Engineer: The target is the N,N'-diacetylchitobiose-specific enzyme IIB component of PTS: MKKIMLCCSAGMSTSLLVKKMIAEAEQRGLPVEINAFGVAEFDRQVGHYQVVLLGPQVKYMQKDLQKQADKYGIRVEPINMMDYGMQKGGAVLDFALSLIDNKN

The starting nanobody, numbered sequentially along its chain, is: QVQLQESGGGLVQAGGSLRLSCTTSGRTDLILLLSWFRQAPGEEREFVGAIEVLSGTTYYADSVKGRFTISRDNAKNTFYLQMNSLKTEDTAVYYCAALALDARGPDVVYDYWGQGTQVTVSS

Analyst: All structures and outcomes here are computed predictions, not assay results.

Engineer: The first mutant changes the binder's CDR3: Leu99 to Phe and Asp107 to Gly. Leu99 rests against target Pro56 and Tyr84, while Asp107 hydrogen-bonds to target Ser15 and forms a salt bridge with Lys19. If built, would it outbind the starting design?

Analyst: Probably not; it is predicted to fall far short, with no reliable placement on the target. Crowding by the ring or the loss of aspartate's polar contacts could be responsible.

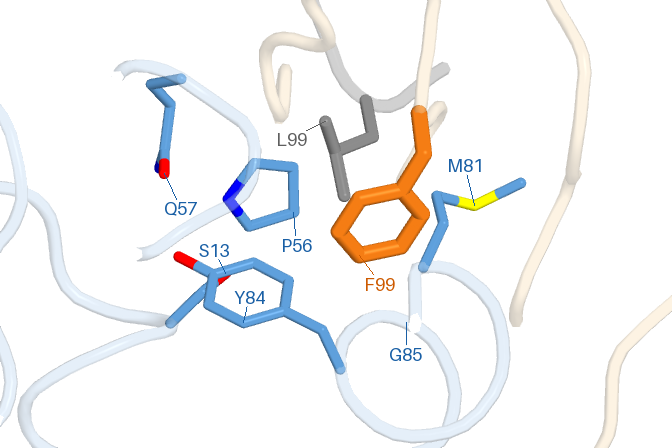
Leu99 to Phe, with the old side chain gray, the new one orange, and target residues including Pro56 and Tyr84 blue. Here and below, any dashes link polar atoms that lie close in one sampled model; the text follows the consensus of the predictions, so the two can differ.

Engineer: Next come Glu52 to Tyr in CDR2, with Gly105 to Trp, Asp107 to Val and Tyr110 to Thr in CDR3. On the target, Glu52 meets Met81, Gly105 grazes Met12 and Ser13, Asp107 holds Ser15 and Lys19, and Tyr110 lies against Gly85, hydrogen-bonding to its backbone. Is this likely to harm binding?

Analyst: Yes, the predicted harm is large, and no convincing complex emerges. Adding bulky rings while removing hydrogen-bonding partners may spoil the fit.

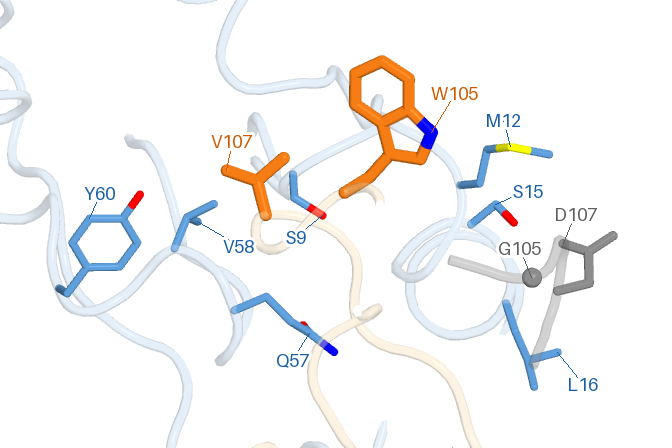
Asp107 to Val and Gly105 to Trp, overlaid on the earlier pose near target Met12 and Ser15.

Engineer: Could Leu32 to Ile, Leu99 to Phe, Asp107 to Gly and Tyr110 to Gln boost binding? Leu32, in CDR1, contacts target Pro56 and Met81; the others have the contacts just described.

Analyst: No, they are expected to reduce it, and the docking is uncertain. The drop is smaller than with the mutations at 99 and 107 alone, which the contacts don't explain.

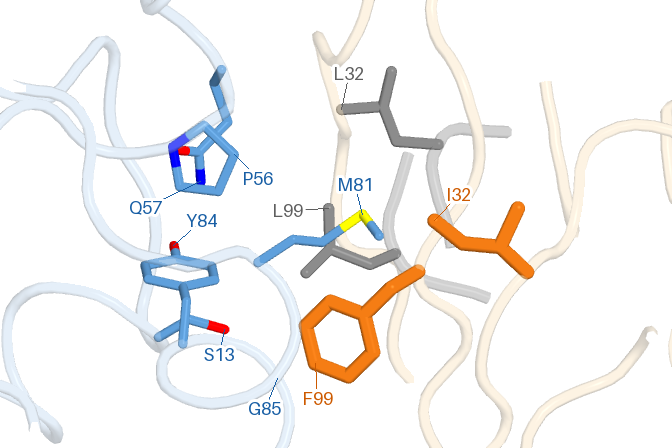
Leu99 to Phe and Leu32 to Ile, near target Pro56, Met81 and Tyr84.

Engineer: Ala50, in CDR2, touches target Met82. Would an Ala50 to Ile mutant beat the starting design?

Analyst: Most likely, yes; it is predicted to bind better and becomes the running best. Isoleucine reaches target Met82, Gly85 and Met86, probably filling hydrophobic space that alanine leaves open. Binder Tyr59 shifts from target Met82 to Met86, while binder Phe47 loses Met82 and binder Val109 loses Gly85.

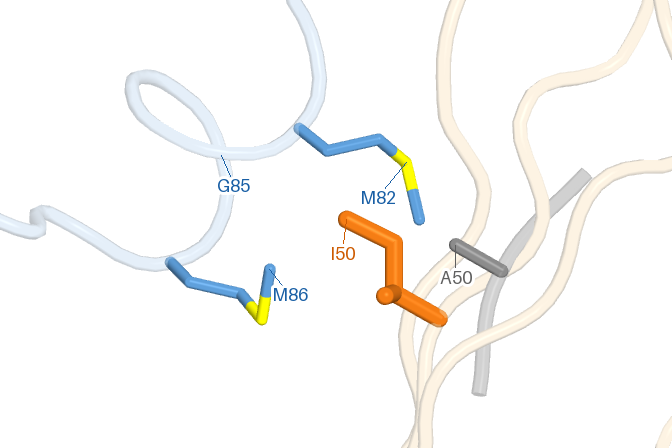
Ala50 to Ile, beside target Met82, Gly85 and Met86.

Engineer: Binder Asp107 still hydrogen-bonds to target Ser15. Is Asp107 to Leu likely to be harmful?

Analyst: Yes, predicted binding weakens. Leucine only brushes Ser15 and its side chain cannot hydrogen-bond, so it seems to surrender a polar contact for little packing.

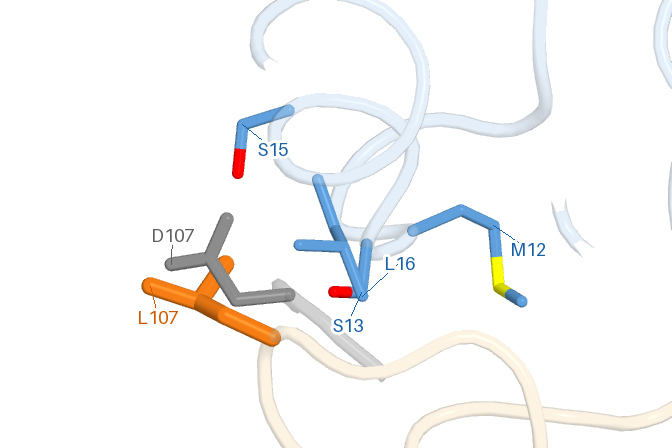
Asp107 to Leu, near target Met12, Ser15 and Leu16.

Engineer: In CDR3, Leu99 sits against target Pro56 and Tyr84, and Val108 skims target Ser13. Could Leu99 to Glu with Val108 to Phe strengthen binding?

Analyst: No, computed binding drops sharply, with no dependable pose. Burying a charge against proline and tyrosine rings is plausibly costly, though the added phenylalanine may contribute.

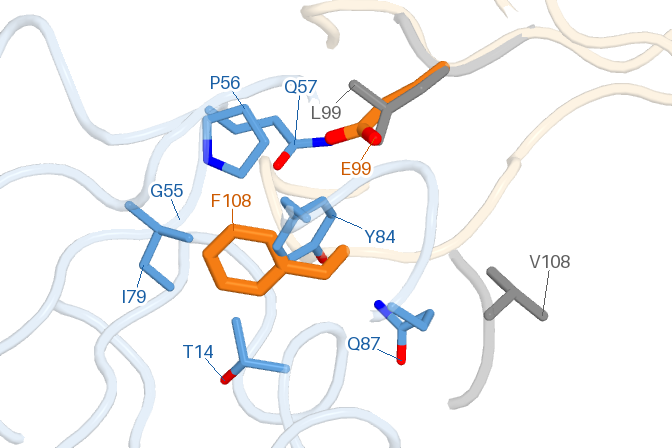
Val108 to Phe and Leu99 to Glu, overlaid on the earlier pose near target Thr14, Pro56 and Tyr84.

Engineer: Asp107 to Phe and Tyr110 to Gln replace the residues that hydrogen-bond to target Ser15 and Gly85. Would this mutant beat the running best?

Analyst: Probably not; they are predicted to be about even, so the running best stays. The binder sits differently, with Phe107 just reaching target Tyr60 and Gln110 grazing target Gln57. The tie therefore says little about whether the original pose needs those bonds.

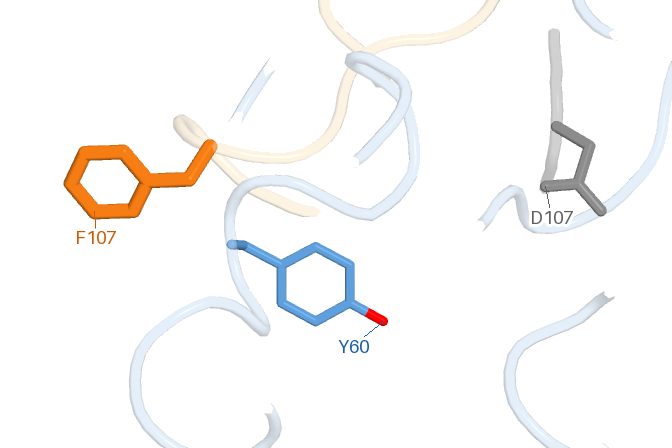
Asp107 to Phe near target Tyr60, with the old binder overlaid on the new pose.

Engineer: Tyr59 in CDR2 leans on target Met86, and Val109 in CDR3 on target Tyr84 and Gln87. Is Tyr59 to Ile with Val109 to Leu likely to hurt?

Analyst: Yes, a large loss is predicted, and the binder finds no clear position. Both replacements are hydrophobic, so shape may matter at one or both sites.

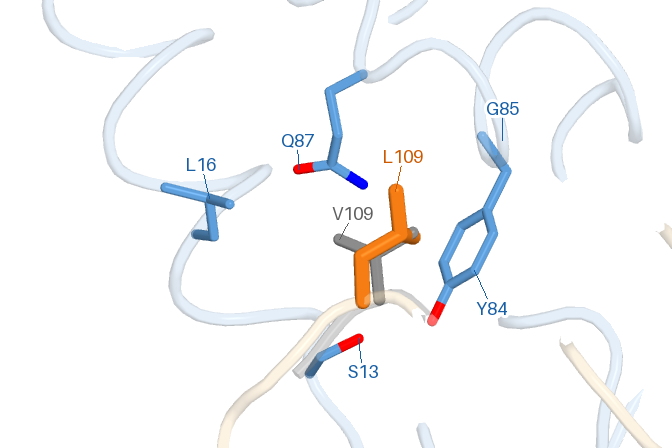
Val109 to Leu, near target Leu16, Tyr84 and Gln87.

Engineer: Consider Thr57 to Ser and Tyr59 to Gln in CDR2, with Arg104 to Asp and Asp107 to Leu in CDR3. On the target, Thr57 grazes Met82, Tyr59 meets Met86 and Asp107 bonds to Ser15; Arg104 has no stable partner. Could these boost binding?

Analyst: Yes, predicted binding improves, and all four enter the running best. Gln59 lies against target Met82 and Met86 and hydrogen-bonds to Lys88. Asp104 nestles against target Ser9 and Gln57, hydrogen-bonding to Ser9's backbone and side chain and to Ser13. Binder Ala103 gains a backbone hydrogen bond to target Gln57, while Ser57 and Leu107 touch the target only lightly. Since Asp107 to Leu alone is unfavorable, the new polar contacts are the likelier explanation, though neither 59 nor 104 is isolated.

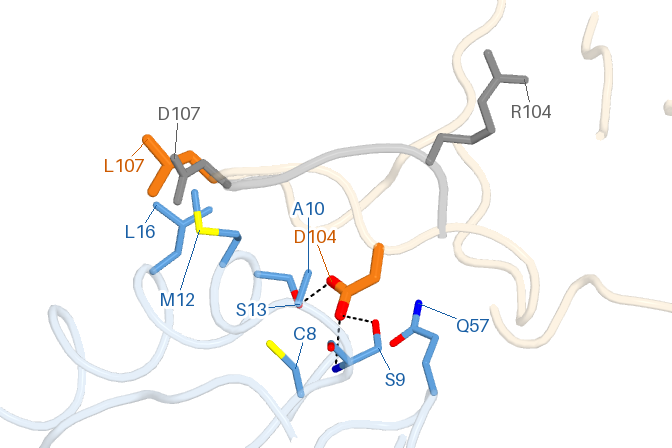
Arg104 to Asp and Asp107 to Leu near target Ser9, Ser13 and Gln57, with the old binder overlaid on the new pose.

Engineer: Now take Ile50 to Val, Ser57 to Asn, Asp104 to Thr and Tyr110 to Leu. On the target, Ile50 spans Met82, Gly85 and Met86, Ser57 skims Met82, Asp104 holds Ser9 and Ser13, and Tyr110 holds Gly85. Would this outdo the running best?

Analyst: Probably not; it is expected to fall far short. The pose changes, Val50 keeps only the two methionines, and the other new residues make no lasting contact. Losing the hydrogen bonds from 104 and 110 may unseat CDR3.

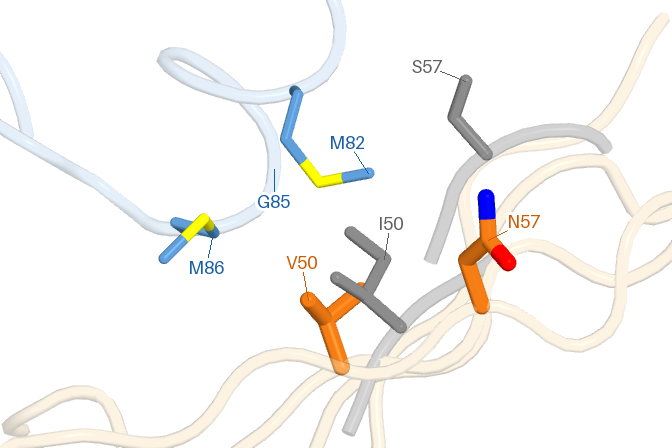
Ile50 to Val and Ser57 to Asn, near target Met82, Gly85 and Met86.

Engineer: Is Ile50 to Ala alone likely to be harmful, given isoleucine's reach across target Met82, Gly85 and Met86?

Analyst: Yes, modelled binding weakens. Alanine retains only Met82. Binder Leu33 and Leu101 pick up target Met82 and Gln57, respectively, but apparently cannot compensate. This again suggests that position 50 benefits from hydrophobic bulk.

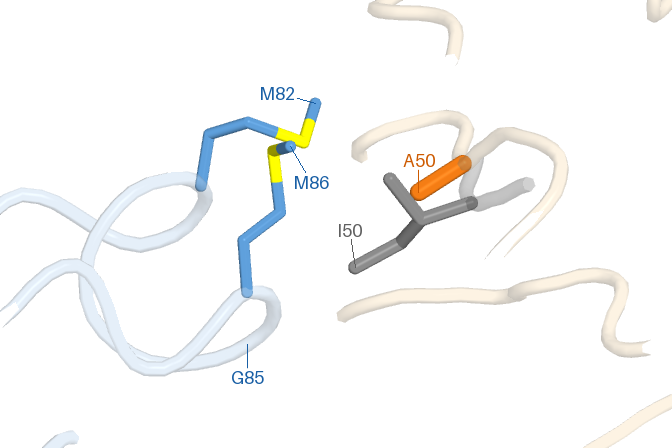
Ile50 to Ala, beside target Met82, Gly85 and Met86.

Engineer: Could Ile50 to Ala, Gln59 to Tyr, Asp104 to Thr and Leu107 to Asp help together? Ile50 and Gln59 share target Met82 and Met86, Gln59 bonds to target Lys88, Asp104 grips target Ser9 and Ser13, and Leu107 lies loosely around target Ser15.

Analyst: No, predicted binding falls steeply. Ala50 hardly reaches Met82, Tyr59 keeps only Met82, Thr104 disengages, and Asp107 does not recover its Ser15 bond. Binder Ala103 also loses its bond to target Gln57, and binder Pro106 leaves target Met12. Weakening both loops at once probably explains the size of the loss.

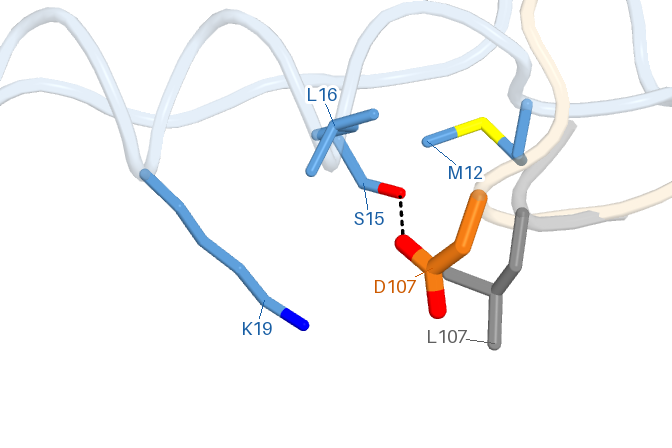
Leu107 to Asp, near target Met12, Ser15 and Lys19.

Engineer: Leu33, in CDR1, rests on target Met81. If built, would a Leu33 to Lys mutant beat the running best?

Analyst: Probably not; it is predicted to be far worse, with no trustworthy pose. This single mutation suggests that a charge is poorly tolerated where leucine covers the nonpolar methionine.

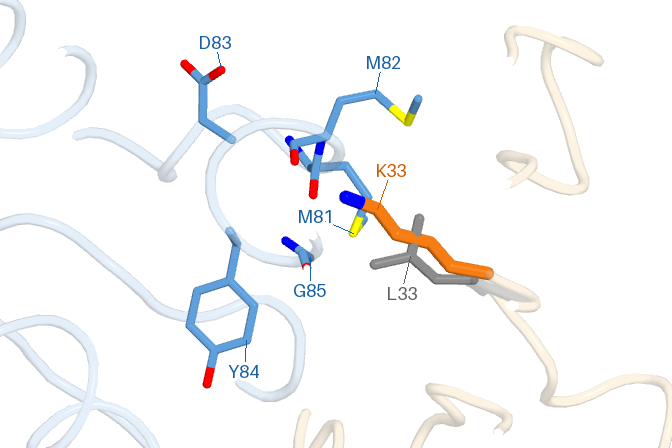
Leu33 to Lys, overlaid on the earlier pose near target Met81, Met82 and Tyr84.

Engineer: Thr58, in CDR2, only brushes target Met82. Is Thr58 to Glu likely to do harm?

Analyst: No, it is predicted to be neutral, and it is not carried forward. Glutamate brushes Met82 too, so the position seems peripheral enough to accept a charge.

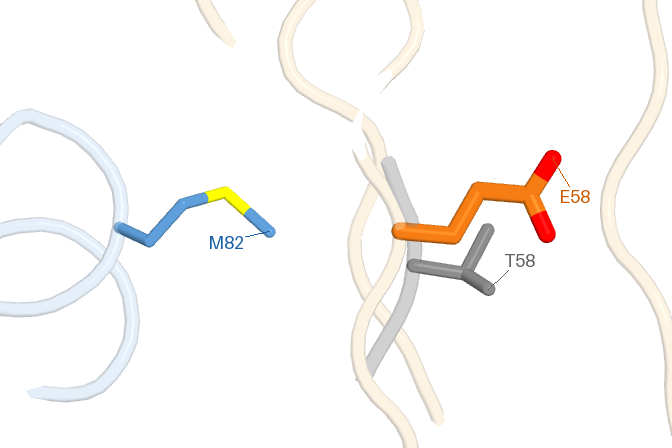
Thr58 to Glu, beside target Met82.

Engineer: In CDR3, Gly105 lightly touches target Ser13, and Asp111 grazes target Gln57. Could Gly105 to Asp with Asp111 to Ser boost binding?

Analyst: Yes, binding is expected to improve, and both join the running best. Neither new residue contacts the target steadily. Instead, binder Pro106 settles against target Ser15 and forms a backbone-to-backbone hydrogen bond with target Leu16, which binder Val109 now also meets. Asp104 loses its bond to target Ser13. The benefit may come from a reshaped loop, through either mutation or both.

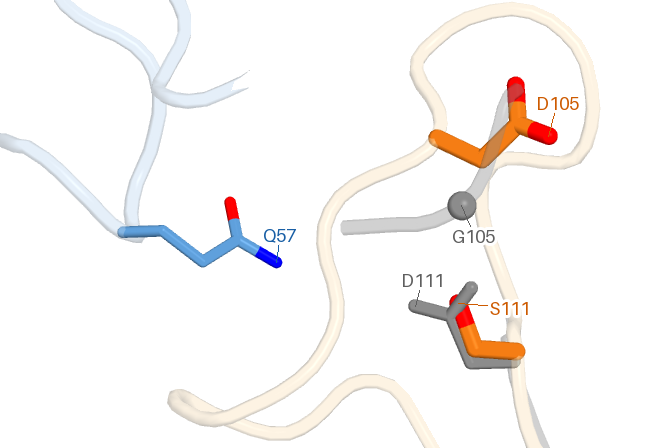
Gly105 to Asp and Asp111 to Ser, with target Gln57.

Engineer: What about Ile50 to Gln, Asp104 to Ile, Pro106 to Tyr and Tyr110 to Gln? On the target, Ile50 covers the Met82 patch, Asp104 holds Ser9, Pro106 meets Ser15 and Leu16, and Tyr110 bonds to Gly85. Would this beat the running best?

Analyst: Probably not; computed binding is far poorer, with no credible docking. Hydrophobic packing, hydrogen bonding and proline's restraint on the loop could all suffer, and their effects cannot be separated.

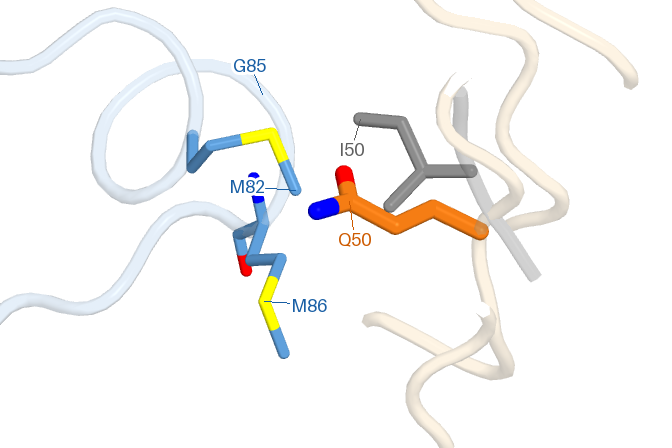
Ile50 to Gln, beside target Met82, Gly85 and Met86.

Engineer: Binder Gln59 contacts target Met82, Met86 and Lys88, while Leu107 skims target Thr14, Ser15, Leu16 and Lys19. Is Gln59 to Tyr with Leu107 to Tyr likely to be harmful?

Analyst: Yes, predicted binding declines. Tyr59 keeps only Met86, Tyr107 just grazes Leu16, and binder Val109 loses its own hold on Leu16. The missing Lys88 hydrogen bond and reduced packing may both contribute.

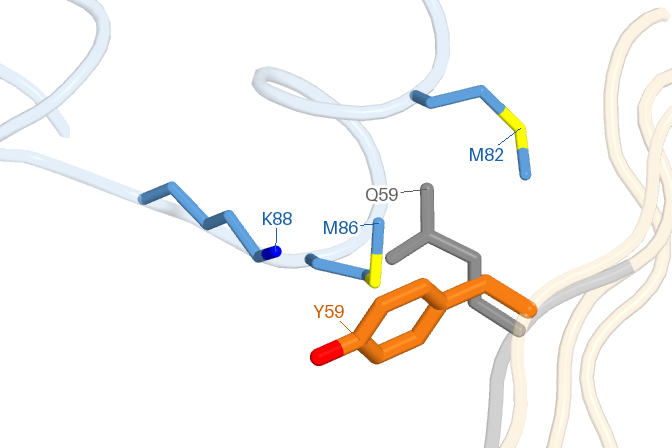
Gln59 to Tyr, near target Met82, Met86 and Lys88.

Analyst: The best design overall carries Ala50 to Ile, Thr57 to Ser, Tyr59 to Gln, Arg104 to Asp, Gly105 to Asp, Asp107 to Leu and Asp111 to Ser. It has a confidently modelled interface and is predicted to bind far better than the start: QVQLQESGGGLVQAGGSLRLSCTTSGRTDLILLLSWFRQAPGEEREFVGIIEVLSGSTQYADSVKGRFTISRDNAKNTFYLQMNSLKTEDTAVYYCAALALDADDPLVVYSYWGQGTQVTVSS

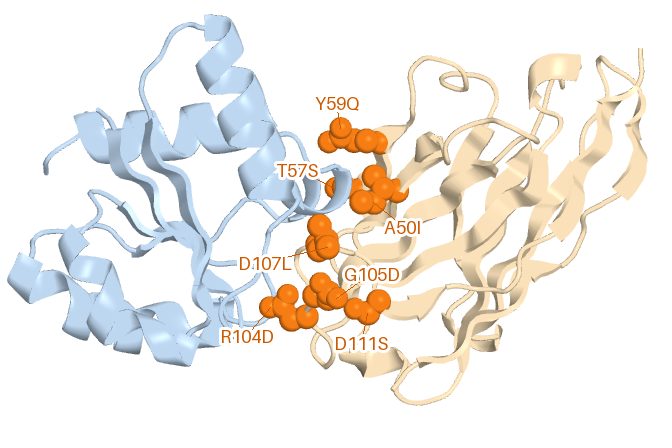
The whole final complex, with the target pale blue, the binder pale orange, and side chains that differ from the start as orange spheres.

Engineer: What does this target want from a binder?

Analyst: The predictions favor covering its helical methionines. Binder Leu32, Leu33 and Glu52 meet target Met81, while Ile50 spans target Met82 and Met86, with framework Phe47 also on Met86. Single mutations give the clearest support to isoleucine over alanine at 50 and leucine over lysine at 33. Binder Leu99 adds aliphatic packing against target Pro56 and Tyr84, as Val109 does against target Leu16 and Gln87.

Around that patch, they favor hydrogen-bonding side chains: glutamine at 59 for target Lys88, aspartate at 104 for target Ser9, and tyrosine at 110 for the backbone of target Gly85. CDR3's shape also appears to matter, presenting the backbones of Ala100 and Ala103 to target Gln57 and that of Pro106 to target Leu16. These preferences rest on contacts and combined mutations, so they are less certain.

The predictions argue against lysine at 33, shrinking 50, and removing hydrogen bonds without compensation. More tentatively, they disfavor a charge or an aromatic ring at 99.